The target was an AMP-dependent synthetase/ligase domain-containing protein from Dactylosporangium, possibly a single domain of it. The site combined helices from both ends of the chain with neighbouring strand and loop residues, offering hydrophobic patches among many charged side chains. All structures and binding changes here came from computer modelling of the interface, not from measurement.

Target sequence: MDTDEVAVVGRGLTEIGLRAGGRVLIMMSGRPEHWLIHSAAVHVGATPVPLRPALSTDQLRLVARHSAAQLLVLEGSAELARWRPVLPGLPSLRRIVLVGEPAPEDLSLATVSLAYVRSAGALARRDDLGRRRSPV

Starting antibody Fv: VH: EVKLVESGGGLVKPGGSLKLSCAASGFTVDDYAMSWIRQTPEKRLEWVATIGMGRGRKYYPDSVKGRFTISKDNARNTLYLQMSSLRSGDTALYYCTRLTNHYVGLNVWGQGTTVTVSS VL: DVLMTQTPLSLPVSLGDQASISCRSSQSVLDSDGLISLEWYLQKPGQSPKLLIYKASKRFSGVPDRFSGSGSGTDFTLKISRVEAEDLGVYYCFQGNLLSFTFGSGTKLEIK

Computed backbone of the complex, before any changes:
């Protein structure tokens, strides 16, 4: 995993609303994006909270009640459907990130792809470097 | 129903200013990246500005950078384009658009508002 | 800046013909994940543009399967297997890499 990629994703997470000290709930299978999101959250001073995919809806409600999570990172539409009844218990939630491909009919939902997060992070980094150049 | 309605277009002299509005309904503007796209009299489509979700970082092509400002008002669920130092080349039909935050598709477009820059 | 070149600029057809539209980019149109960010739009007379194809080859919801997209790198093609009257209008290719957007010049699909 490229450390430059971790920094880019971290910047992207802040661009979509993650603040330092914020919590990020992560529920997905064993895939490379799990480590990437975890590392990116830590990189920007946030707290990743990995969750086992096998948790029941009642267990998700219990975990969410005290999380004060700002982001929820899921694999895809199946996981999103499981979380839908839990979302009222996440009043601080700003965005839901999907790392897998959503169903086309779900494109009206206010979710965001990992590709968007990476793009936002790359553009934020480029813009910030441009600002710090001469003149001083 | 998801809908975008642009307004504020009109006739402006070169060097003048104009502010376009885009009222959104059926979704929250802060949840999406939003863009202005314009169509010239020659029917070319040109990107003008994008504002990201969340922090709302703003992006512009060099042709309008420093002259145009995209912004949003979350309380009014409205997107704006403040245009200044207008030139004849800015004459176009201006569309408000919404991205599908997954593959950078422009899946919702308004009907457009016309800006004419003429002496 | 990524330049998008479409050919032809005008494509006269008879109904039922196959149509083929080419789009070439000055740079690779991969997104930050290494996935293709090439899209196709159709603008019918008097309407705003509508998304047809995303990720170079995937049809958007409601788009008939007579539309197909292909290509990689810098060369992309939109095909219509049998042109219908509702397909007439101007086709634009598009790239949205890094939230910076470029459209092709357009290809007008019209009756001979």

H: and L: mark the binder's heavy and light chains, and unprefixed residues belong to the target. Numbering is sequential along each chain. Each round was built on the reference, the best design up to that point.

Round 1 made H:G54M in CDR-H2, where the glycine only grazed Glu15, Ile16 and Arg95. With this mutation, predicted binding was greatly reduced. The methionine packed against Ile16, but the H:Asp30 salt bridge to Arg95, the H:Tyr32 contact with Ala110 and the H:Arg55 backbone hydrogen bond to Glu15 were lost. The loop may have needed glycine's small size or backbone freedom.

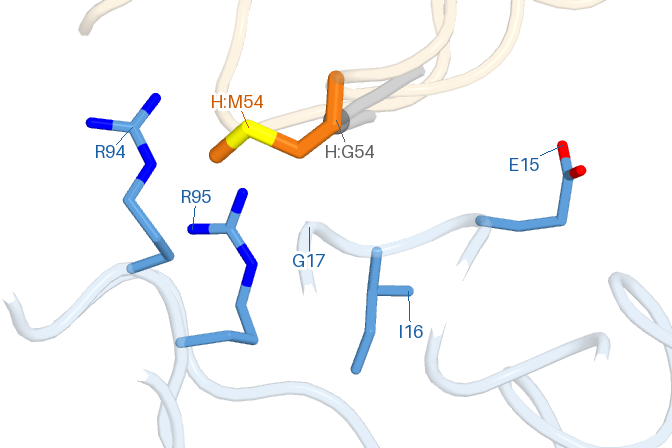
H:G54M near Glu15, Ile16 and Arg95, with the old side chain gray, the new one orange and target residues blue. These views use one predicted model apiece and draw its polar contacts as dashes; the text counts only contacts that most of the models share.

Round 2 combined H:D31Y, H:G54I, H:R57D and L:L99W. H:Asp31 had paired with Arg95, H:Gly54 lay near Ile16, H:Arg57 formed salt bridges with Glu15, Asp127 and Asp128, and L:Leu99 rested on Tyr116 and Leu123. The set was predicted to make the binder stick far less tightly. No reliable pose emerged. Placing aspartate among target acids and crowding H:54 were plausible causes, though neither was isolated.

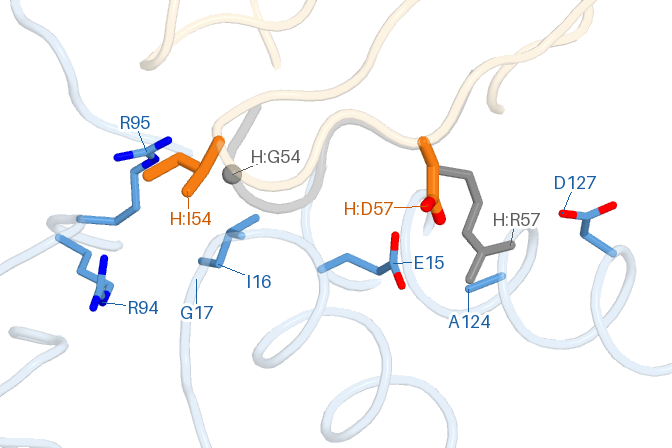
H:R57D and H:G54I laid onto the earlier pose, near Glu15, Ile16, Arg95 and Asp127.

Round 3 tried H:G54V at the same glycine beside Glu15, Ile16 and Arg95. Predicted affinity fell relative to the reference. Like methionine, valine reached Ile16 while the H:Asp30 salt bridge and H:Tyr32 packing disappeared. Even a compact hydrophobic side chain apparently disturbed the neighbouring CDR-H1.

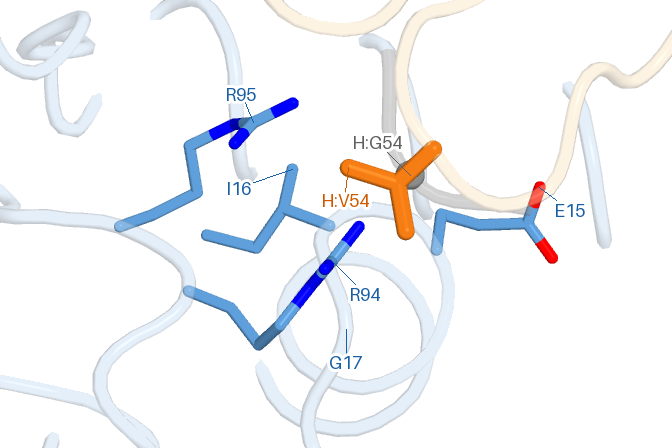
H:G54V beside Glu15, Ile16 and Arg95.

Round 4 combined H:V104L in CDR-H3 with L:D33N, L:G34V and L:L35E in CDR-L1. Of the old residues, only L:Asp33 had steady contacts, with Ala115 and, through a salt bridge, Arg118. The combination was favorable for modelled binding and became the reference. L:Asn33 hydrogen-bonded to Asp4 and packed on Glu5 and Val8, the other new residues brushed the helix around Ser119, and L:Leu98 gained Tyr116. A neutral amide probably suited that acidic patch better than aspartate would, but no single mutation could be credited.

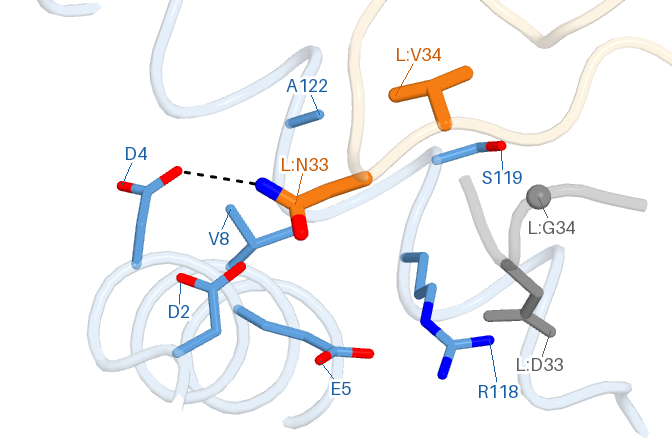
L:D33N and L:G34V near Asp4, Glu5, Val8 and Arg118, with the old binder laid onto the new pose.

Round 5 made L:S37L at a CDR-L1 serine with no stable target contact. The complex was expected to form less readily. Leucine did not engage the target either, yet heavy-chain contacts with Arg95, Ala110 and Tyr116 were lost. The effect seemed indirect, and the contacts did not reveal its origin.

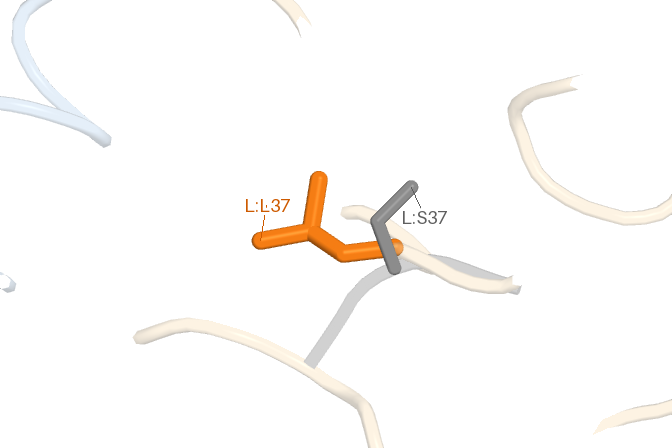
L:S37L, with no target residue close enough to be drawn.

Round 6 made H:R55H, replacing an arginine that packed on Thr14 and Glu15 and shared a backbone hydrogen bond with Glu15. With histidine there, predicted binding was reduced. The new residue made no lasting contact, and the hydrogen bond from the H:Met53 backbone to Tyr116 also went. Arginine's reach and positive charge likely suited this acidic helix end.

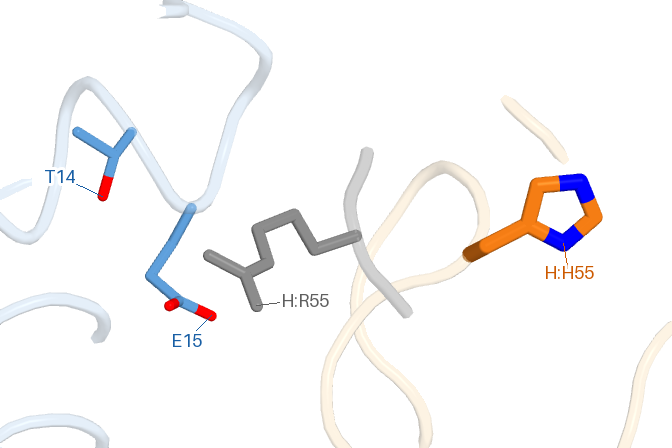
H:R55H beside Thr14 and Glu15.

Round 7 combined H:D30G, H:Y32K, H:G54S and L:E35D. H:Asp30 had held Arg95 and H:Tyr32 had packed on Ala110, while H:Gly54 and L:Glu35 touched the target only lightly. In the model, this binder stuck far less tightly. The pose moved, and although H:Ser54 hydrogen-bonded to Arg95, the other replacements made only glancing contacts. Removing CDR-H1's charge pair and aromatic packing may have contributed, as may the loss of the glycine.

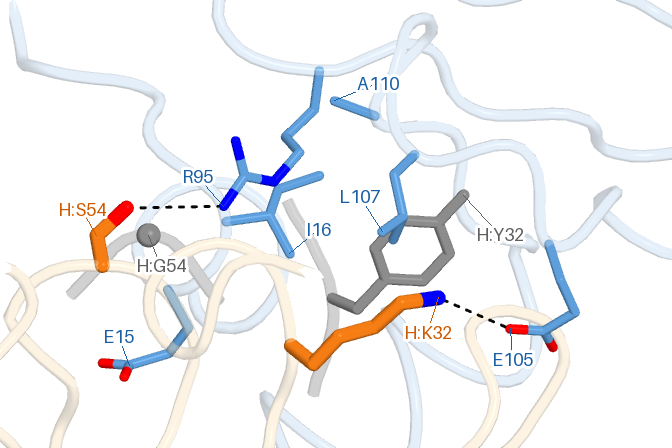
H:G54S and H:Y32K with Ile16, Arg95, Glu105 and Leu107.

Round 8 made H:Y103L in CDR-H3, where the tyrosine had no steady contact in the reference. Predicted affinity stayed about level, and the mutation was not kept. Leucine packed on Ala115 and Tyr116, and H:Arg55 recovered a salt bridge to Glu15, but H:His102 lost a hydrogen bond to Ser113. Gains and losses may have cancelled.

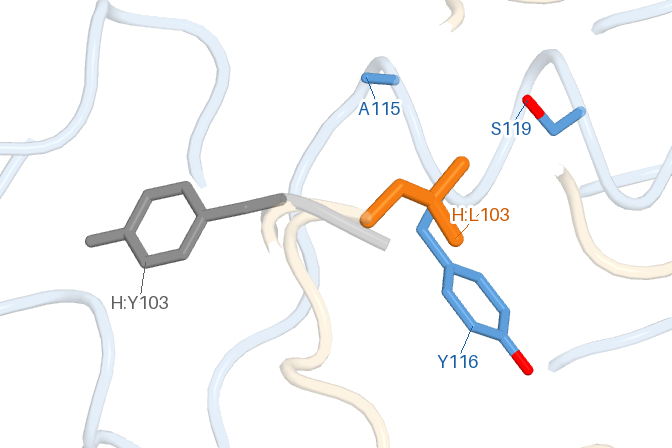
H:Y103L near Ala115, Tyr116 and Ser119, with the old binder laid onto the new pose.

Round 9 made L:L30G, removing a CDR-L1 leucine that lay against Arg126. This was unfavorable for computed binding. Glycine made no replacement contact, while L:Asn33 lost Val8 and L:Leu98 lost Tyr116. The leucine probably helped shape the loop as well as touching the target.

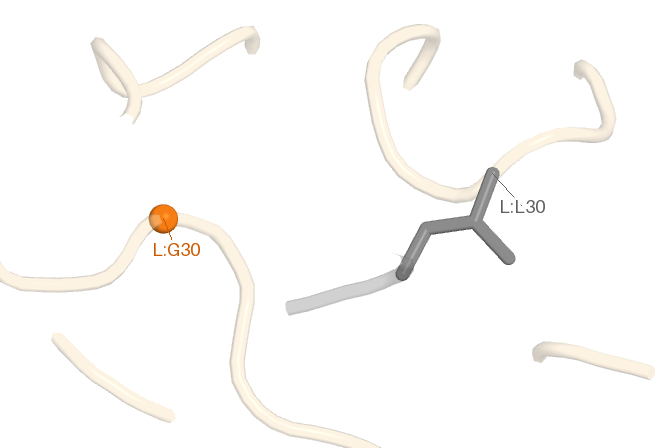
L:L30G, with the old binder laid onto the new pose and no target residue close enough to be drawn.

Round 10 combined H:D30W, H:N101V, H:H102T and H:Y103L. H:Asp30 had paired with Arg95, and H:Asn101 had packed on Val112 and made backbone hydrogen bonds to Ser113. H:His102 had nestled among Leu98, Pro102 and Val112, hydrogen-bonding to Thr111 and Ser113, while H:Tyr103 had no steady partner. The complex was predicted to form much less readily. Its pose was too uncertain to interpret. Since H:Y103L alone had been neutral, suspicion fell on the other mutations, which replaced well-connected residues.

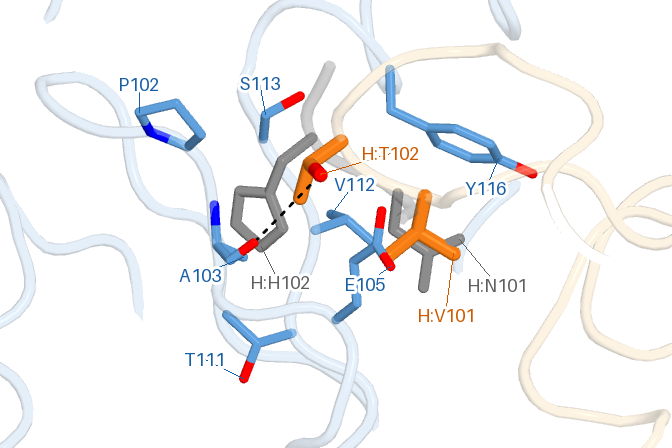
H:H102T and H:N101V near Pro102, Thr111, Val112 and Ser113.

Round 11 made H:Y59E in CDR-H2, where the ring rested on Leu123. With this change, modelled binding was sharply reduced. The glutamate sat close to Asp127, the pose shifted, and packing on Ala110 and Val112 was lost. Exchanging a hydrophobic contact for charge repulsion was the likely cause.

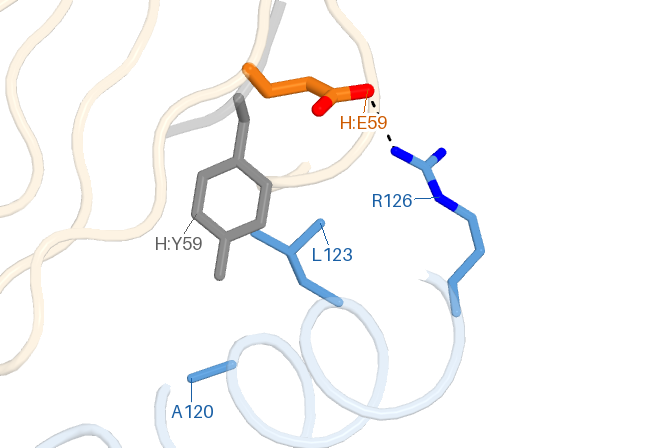
H:Y59E near Ala120, Leu123 and Arg126.

Round 12 combined H:R55D, H:Y59F, H:L104R and L:L30M. The old residues had contacted Thr14 and Glu15 (H:Arg55), Leu123 (H:Tyr59), Arg126 (L:Leu30) and, faintly, Ser119 (H:Leu104). The binder was predicted to hold the target far less tightly. The model could not settle on a pose. Aspartate facing Glu15 was a reasonable suspect, but this round could not judge the conservative H:Y59F or any other mutation separately.

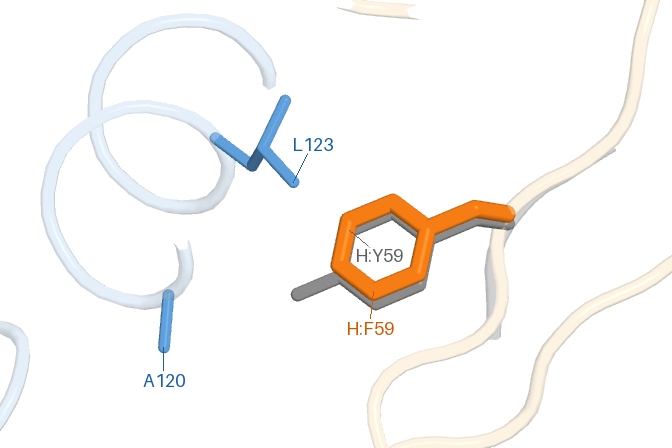
H:Y59F laid onto the earlier pose, near Ala120 and Leu123.

Round 13 made H:M53L in CDR-H2, where methionine packed among Ile16, Arg95, Val112 and Tyr116. Predicted affinity rose, and the variant became the reference. Leucine no longer touched Arg95 but kept the other contacts, including the backbone hydrogen bond to Tyr116. H:Thr100 and H:His102 gained packing on Leu107, although H:Asp31 lost its salt bridge to Arg95. The shorter, less flexible side chain may have seated better in this hydrophobic patch.

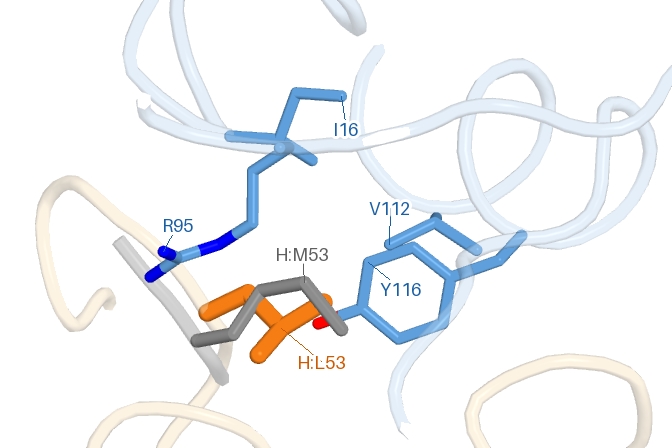
H:M53L among Ile16, Arg95, Val112 and Tyr116.

Round 14 made L:Y54G at a framework tyrosine that packed on Leu107. The mutation was unfavorable for predicted binding. Glycine left that contact empty, H:Thr100 also lost Leu107, and H:His102 lost its hydrogen bond to the Thr111 backbone. The ring probably both covered Leu107 and supported CDR-H3.

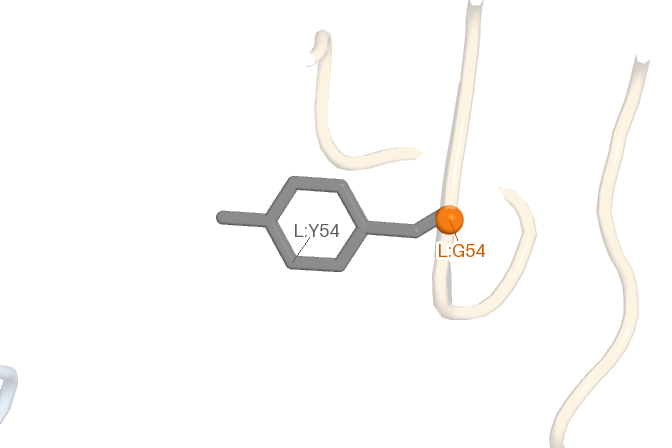
L:Y54G, with the old binder laid onto the new pose and no target residue close enough to be drawn.

Round 15 made H:N107D at a CDR-H3 asparagine that only skimmed Leu107 and Ser108. The complex was expected to form about as readily, so the reference stood. Aspartate remained loosely beside Ser108, and H:His102 lost its contact with Pro102. This peripheral position seemed to tolerate the charge without benefiting from it.

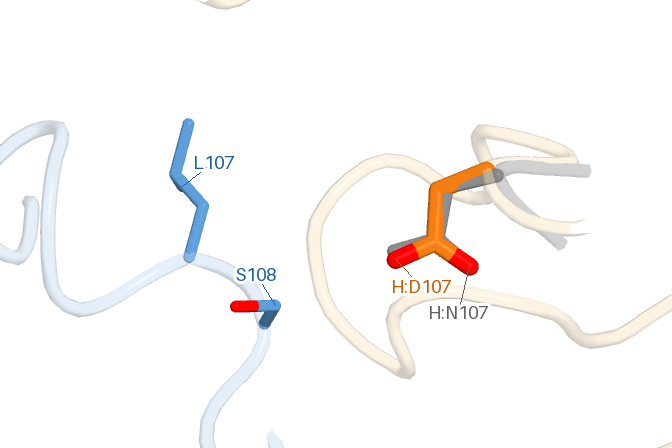
H:N107D near Leu107 and Ser108.

The best design overall came from round 13 and carried H:M53L, H:V104L, L:D33N, L:G34V and L:L35E. It was predicted to bind better than the start, with a confidently modelled interface.

Final design: VH: EVKLVESGGGLVKPGGSLKLSCAASGFTVDDYAMSWIRQTPEKRLEWVATIGLGRGRKYYPDSVKGRFTISKDNARNTLYLQMSSLRSGDTALYYCTRLTNHYLGLNVWGQGTTVTVSS VL: DVLMTQTPLSLPVSLGDQASISCRSSQSVLDSNVEISLEWYLQKPGQSPKLLIYKASKRFSGVPDRFSGSGSGTDFTLKISRVEAEDLGVYYCFQGNLLSFTFGSGTKLEIK

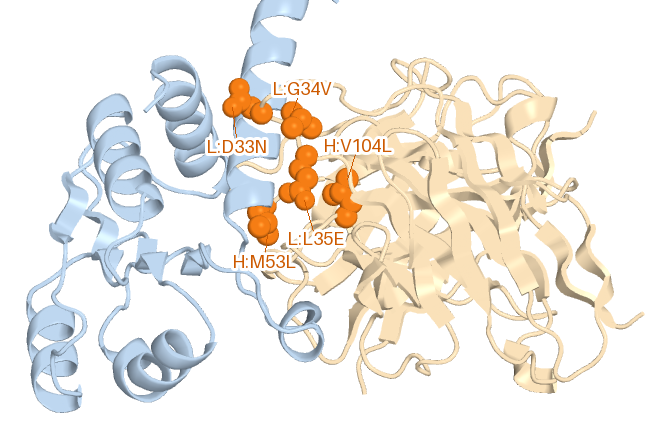
The final complex, with the target pale blue, the binder pale orange and the side chains that differ from the start as orange spheres.

The predictions favored a hydrophobic core, with leucine at H:53 against Ile16, Val112 and Tyr116, tyrosine at H:59 on Leu123, and tyrosine at L:54 on Leu107. L:Leu98 and L:Leu99 added packing around Leu123. H:Asn101 and H:His102 anchored CDR-H3 along Thr111 to Ser113, and H:Asp30 and H:Tyr32 engaged Arg95 and Ala110, although these residues were only ever changed in groups. Arginines at H:55 and H:57 complemented Glu15 and Asp127. In CDR-L1, the models favored keeping L:Leu30 and L:Ser37, along with the round 4 set that put neutral L:Asn33 beside Asp4.

The predictions argued against replacing H:Gly54, placing acids near Glu15 or Asp127, and trimming packing residues to glycine. H:103 and H:107 each tolerated the substitution tried. A new contact was not enough by itself, and was best judged against what the neighbouring loops lost.